# Fitting a helical minibinder to a DUF309 protein

The site on this DUF309 domain-containing protein from Paenibacillus mixes greasy side chains with histidines and charges of both signs. A binder must cover the nonpolar surface without stranding the polar groups beside it, which give up water when a partner arrives.

Target sequence: MREYPEAYVSYLVEFHAKRDFFECHELLEEYWKEVPDSPYSDLWVGLIQLAVALYHERRGNIAGAAKMMKSAIGKLSDERIYELGIDAAKLLPLLRDRSAMLHGSSIKNYADMNIPLVHKELEQACIDVCRSQGLVWHSASEMTNRELLDRHTRRDRSEVIKERERQQALKQLQRETRH

Starting design, a three-helix minibinder: MRSREELDELIRAYRREADQATTADEMRAVYKRFQARYEEEFKPDADPDDHERFEKIIRFYFDFMFSFFLE

All structures and outcomes here reflect a model's prediction of the interface, and none comes from the bench.

The binder's third helix makes most of the initial contacts. Its Phe60 lies against the target's Glu29, Trp32, Val45 and Ile48, its Phe64 against Phe22, His25 and Val52, and its Phe68 against Tyr55, His56 and His152. Each trial applies several changes to the binder and compares the result with the incumbent, the best design so far.

## Around the target's Glu29 and His56

Trial 1 changes glutamine 20 to arginine, glutamate 26 to arginine, lysine 56 to histidine and tyrosine 61 to glutamate. It is far inferior by the score. Neither arginine finds a lasting partner, and the binder shifts. Its His56 rests on the target's Trp32, while its Glu61 pairs with the target's Lys33 but also approaches Glu29, which the tyrosine only grazed. Repulsion between the two acids may outweigh the new salt bridge.

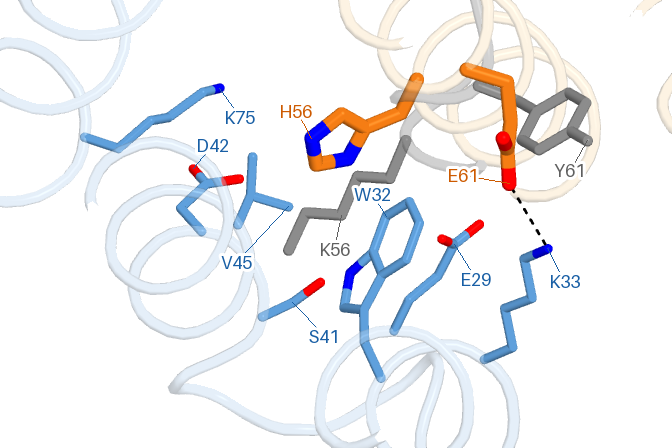
Lysine 56 to histidine and tyrosine 61 to glutamate near the target's Glu29, Trp32 and Lys33, with old side chains gray, new ones orange and target residues blue. Each close-up shows one of several predicted models, with close polar atoms joined by dashes; the discussion ignores those that don't recur across predictions.

Trial 2 changes arginine 15 to lysine, arginine 16 to lysine, threonine 22 to leucine and phenylalanine 68 to tyrosine. The score rates it far inferior, and the model cannot place the binder reliably. Binder Arg15 had formed a salt bridge with the target's Glu29, and binder Phe68 had nestled against Tyr55 and two histidines. A shorter cation or an added hydroxyl might disturb these contacts, but the cause is unresolved.

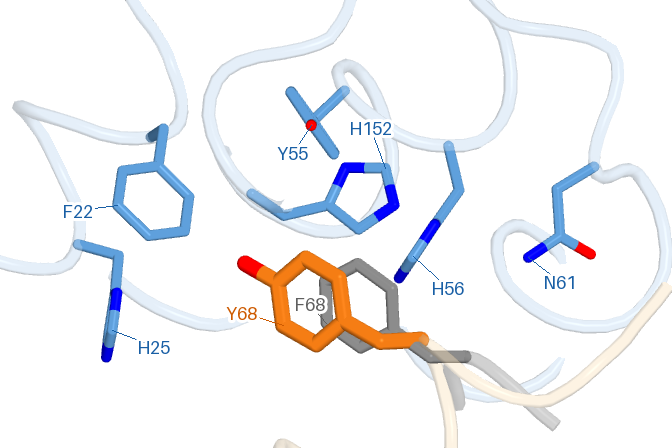
Phenylalanine 68 to tyrosine among the target's Tyr55, His56 and His152.

Trial 3 changes arginine 12 to glutamate and phenylalanine 60 to tyrosine. This pair is superior by the score and enters the incumbent. Binder Tyr60 keeps the ring's packing and adds a hydrogen bond to the target's Glu29. Binder Tyr61 also settles against that glutamate, while Arg15 loses its bridge to it. Since position 12 makes no steady contact, the likelier benefit is the hydroxyl, which serves an acid at the edge of a greasy patch.

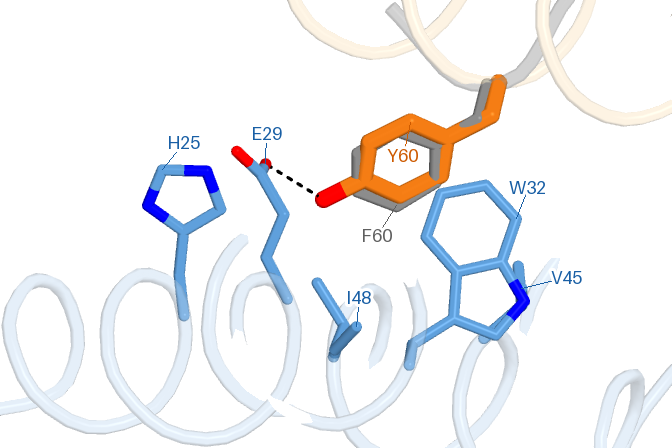
Phenylalanine 60 to tyrosine beside the target's Glu29, Trp32, Val45 and Ile48.

## The packing face of the third helix

Trial 4 changes aspartate 19 to valine, threonine 22 to lysine, serine 67 to histidine and phenylalanine 68 to threonine. The result is far inferior by the score, with no dependable pose. Binder Ser67 had hydrogen-bonded to the target's His56, made a backbone hydrogen bond to Asn61 and touched Met68. Histidine may crowd that space, while threonine cannot cover what binder Phe68 did. Valine also removes the charge that paired with the target's Arg157.

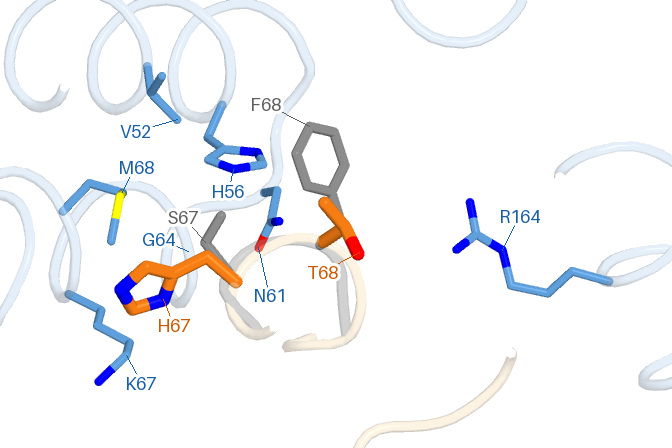
Serine 67 to histidine and phenylalanine 68 to threonine, overlaid on the earlier pose near the target's His56, Asn61 and Met68.

Trial 5 changes methionine 1 to proline, arginine 53 to tyrosine, isoleucine 57 to threonine and phenylalanine 64 to leucine. By the score it is superior, and all four carry forward. Binder Tyr53 lies on the target's Pro36, which arginine only brushed; aromatic rings often stack well on proline. Binder Leu64 preserves the packing on the target's His25 and Val52, and Thr57, like the isoleucine, skims Trp32. Salt bridges also form from binder Arg4 and Arg15 to the target's Asp37 and Glu29, respectively, so the credit cannot be assigned.

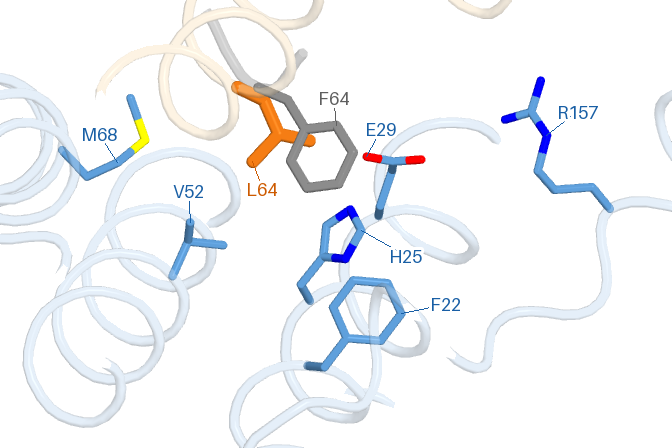
Phenylalanine 64 to leucine near the target's Phe22, His25 and Val52.

Trial 6 changes leucine 10 to phenylalanine, alanine 13 to glutamate, aspartate 19 to lysine and glutamine 20 to alanine. It is about level by the score, so the incumbent stays. Of these positions, only Asp19 had engaged the target, through a salt bridge and a backbone hydrogen bond to Arg157. Both vanish at little apparent cost, suggesting that this peripheral pairing is dispensable.

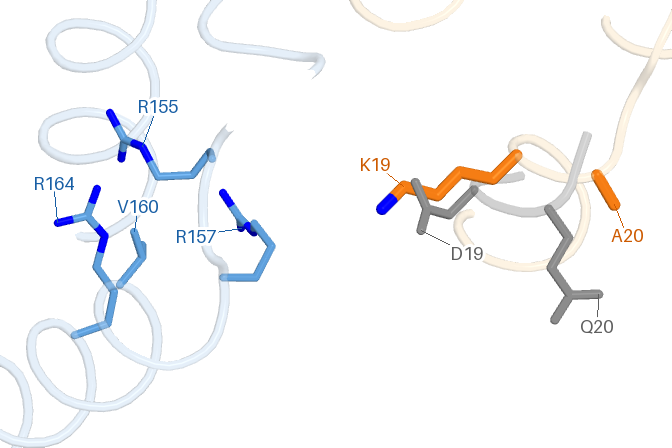
Aspartate 19 to lysine and glutamine 20 to alanine near the target's Arg157 and Val160.

Trial 7 changes alanine 24 to aspartate, tyrosine 31 to phenylalanine, tyrosine 60 to aspartate and leucine 64 to phenylalanine. The variant is far inferior by the score, and its placement is uncertain. Positions 24 and 31 had no steady contact, and earlier incumbents accommodated Phe64. Suspicion therefore falls on binder Asp60, which would put a negative charge beside the target's Glu29 and uncover Trp32, Val45 and Ile48.

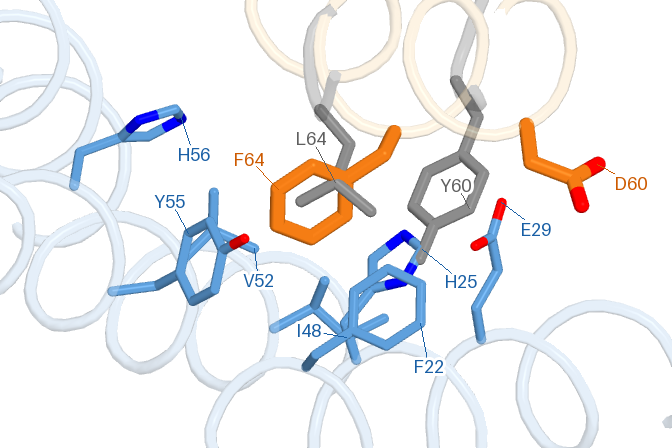
Leucine 64 to phenylalanine and tyrosine 60 to aspartate near the target's His25, Glu29, Ile48 and Val52.

Trial 8 changes tyrosine 60 to isoleucine, serine 67 to asparagine, phenylalanine 68 to leucine and leucine 70 to glutamate. By the score it is far inferior, and no convincing complex emerges. Two rings and the hydroxyl serving the target's Glu29 disappear together. A charge also replaces binder Leu70, which had covered the target's Ala63, Gly64 and Lys67. Any of these losses could matter.

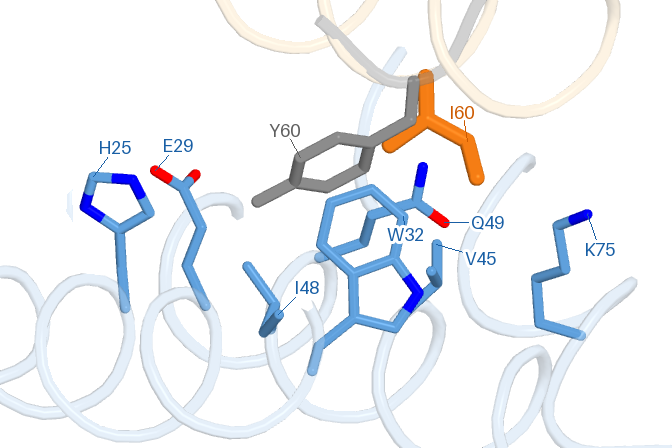
Tyrosine 60 to isoleucine, overlaid on the earlier pose beside the target's Glu29, Trp32, Val45 and Ile48.

## Polar edges and the binder's loop

Trial 9 changes arginine 15 to methionine, tyrosine 60 to valine, phenylalanine 66 to tyrosine and serine 67 to glutamate. The score finds it far inferior. The binder shifts, and its Val60 reaches only the target's Trp32 and Val45. Binder Met15 trades a salt bridge for packing, and Tyr66 lets go of the target's Lys67. Binder Glu67 pairs with that lysine but forfeits the hydrogen bonds to the target's His56 and Asn61. The new ion pair seems a poor substitute for the original fit.

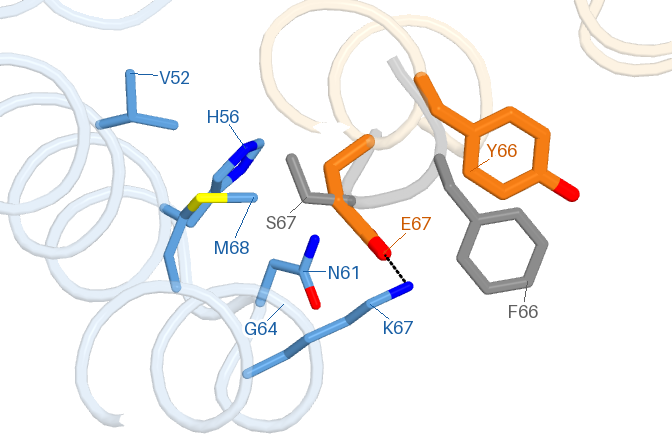
Serine 67 to glutamate and phenylalanine 66 to tyrosine near the target's His56, Asn61 and Lys67.

Trial 10 changes threonine 22 to glutamate and threonine 23 to serine. It is inferior by the score. Neither loop position holds the target before or after, yet binder Asp19 loses its backbone hydrogen bond to the target's Arg157, and binder Tyr53 leaves Pro36. An effect on the binder's shape is possible, but local contacts offer no explanation.

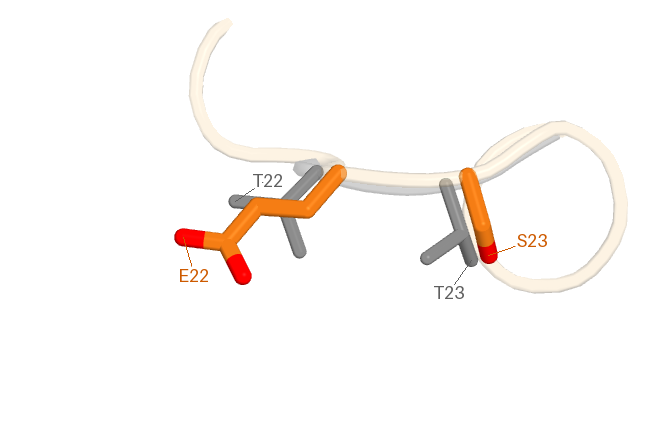
Threonine 22 to glutamate and threonine 23 to serine, with no target residue near enough to draw.

Trial 11 changes tyrosine 53 to histidine, tyrosine 60 to phenylalanine, aspartate 63 to glutamate and phenylalanine 68 to tyrosine. This combination is far inferior by the score. Binder Tyr68 actually touches more of the target and hydrogen-bonds to its His25. However, binder His53 leaves the target's Pro36, Phe60 loses Glu29 and Ile48, and Glu63 drops the aspartate's bridge to Lys67. A richer contact at one position may come at the expense of the whole helix's seating.

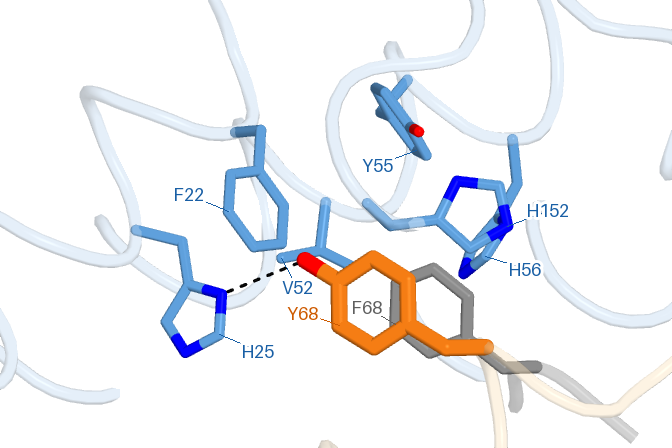
Phenylalanine 68 to tyrosine among the target's Phe22, His25, Tyr55 and His56.

Trial 12 changes glutamine 20 to arginine, leucine 64 to tryptophan, phenylalanine 68 to asparagine and leucine 70 to threonine. It proves far inferior by the score, and the model settles on no trustworthy pose. Tryptophan may be too large for the space by the target's His25 and Val52, while the smaller, polar replacements would leave hydrophobic surface uncovered.

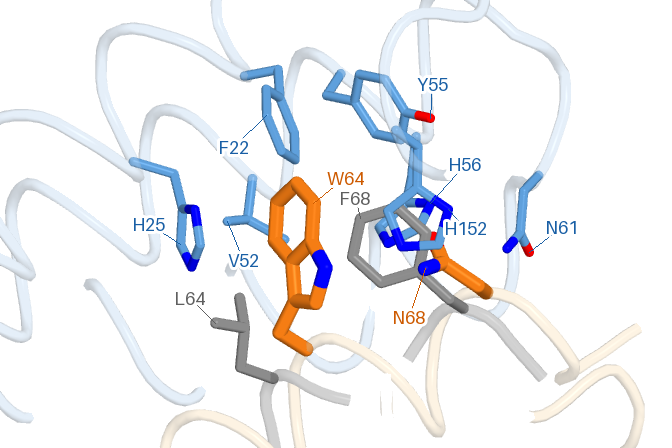
Leucine 64 to tryptophan and phenylalanine 68 to asparagine near the target's His25, Val52, Tyr55 and His56.

## The rim and the end of the third helix

Trial 13 changes aspartate 19 to lysine, aspartate 49 to alanine, glutamate 52 to leucine and phenylalanine 69 to leucine. The design is superior by the score and becomes the incumbent. No new side chain steadily touches the target, and the links to its Arg157 and Asp37 are lost. Binder Ser67, however, gains packing on the target's Gly64, and binder Phe68 on Phe22. Lys19 also featured in the level trial 6, so the other changes may be helping indirectly to seat the helix.

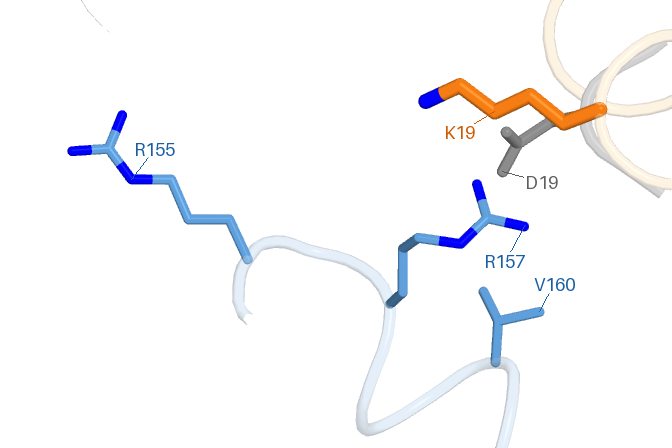
Aspartate 19 to lysine near the target's Arg155, Arg157 and Val160.

Trial 14 changes tyrosine 61 to histidine, aspartate 63 to tryptophan, leucine 64 to methionine and serine 67 to asparagine. The score judges it far inferior, and the binder has no credible placement. Tryptophan cannot maintain the aspartate's salt bridge to the target's Lys67, and asparagine may overfill the serine's niche by His56 and Gly64. The individual effects cannot be separated.

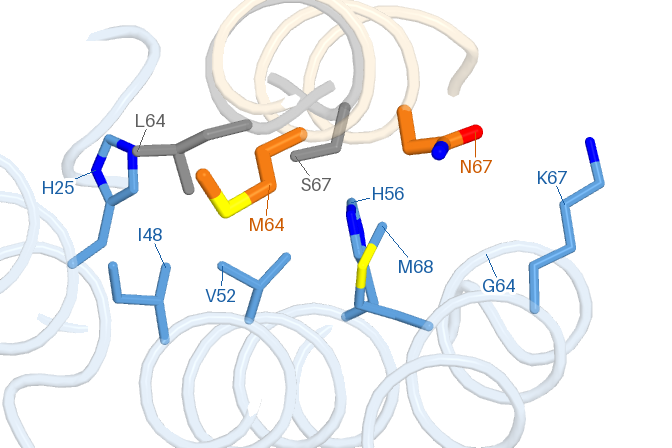
Serine 67 to asparagine and leucine 64 to methionine near the target's Val52, His56, Gly64 and Met68.

Trial 15 changes glutamate 9 to alanine, alanine 36 to glycine, lysine 43 to leucine and phenylalanine 66 to methionine. The score leaves it roughly tied, and the incumbent is retained. Only position 66 touches the target, and methionine lies along its Lys67 as phenylalanine did, so a ring seems unnecessary there. Binder Arg4 regains its salt bridge as Arg15 loses its own.

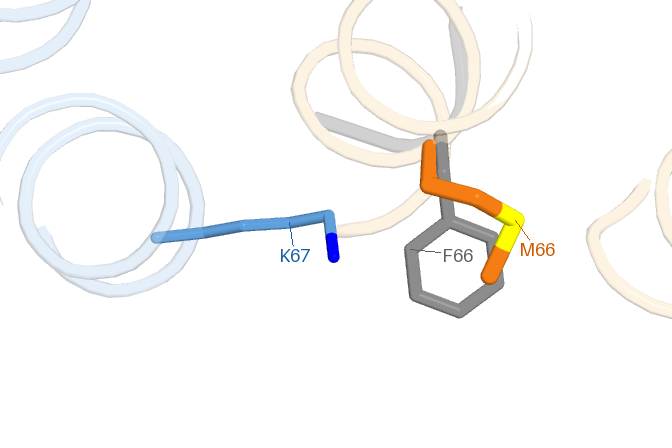
Phenylalanine 66 to methionine beside the target's Lys67.

Trial 16 changes glutamate 12 to leucine, tyrosine 61 to aspartate, phenylalanine 68 to asparagine and leucine 70 to isoleucine. It is far inferior by the score. The binder shifts, losing contact between its Tyr53 and the target's Pro36, and its Asp61 touches nothing steadily. Binder Ile70 keeps the leucine's partners, but Asn68 abandons the target's Phe22 and Tyr55 and merely grazes His56 and His152. The missing ring is a plausible main cause.

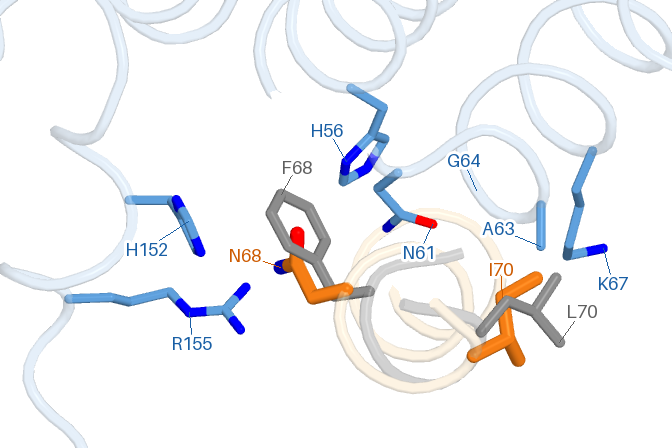
Leucine 70 to isoleucine and phenylalanine 68 to asparagine near the target's His56, Gly64, Lys67 and His152.

## The interface as a whole

The best design comes from trial 13 and includes the changes of trials 3 and 5. It is far superior to the start by the score, and its interface is predicted with confidence.

Final design: PRSREELDELIEAYRREAKQATTADEMRAVYKRFQARYEEEFKPDADPADHLYFEKTIRYYFDLMFSFLLE

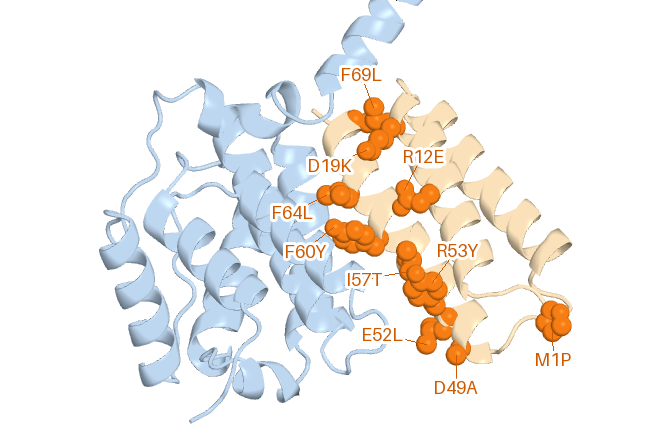
The final complex, with the target pale blue, the binder pale orange and side chains that differ from the start as orange spheres.

The predictions favor a binder whose third helix carries the interface through positions 60, 64, 67 and 68. Position 60 suits tyrosine, with its ring on the target's Trp32, Val45 and Ile48 and its hydroxyl bonded to Glu29. Position 64 takes leucine or phenylalanine against the target's His25 and Val52. Position 67 favors a small serine bonded to the target's His56, and position 68 a phenylalanine among Phe22, Tyr55, His56 and His152. Every variant replacing either of these last two is far inferior, although each carries other changes too.

Around this core, the favored design sets Tyr53 on the target's Pro36, and Asp63 and nonpolar side chains at 66 and 70 against the target's Lys67. Salt bridges from binder positions 4 and 19 appear optional. The predictions argue against acids at binder positions 60 and 61, near the target's Glu29, against losing the rings at 60 and 68, and against enlarging Ser67.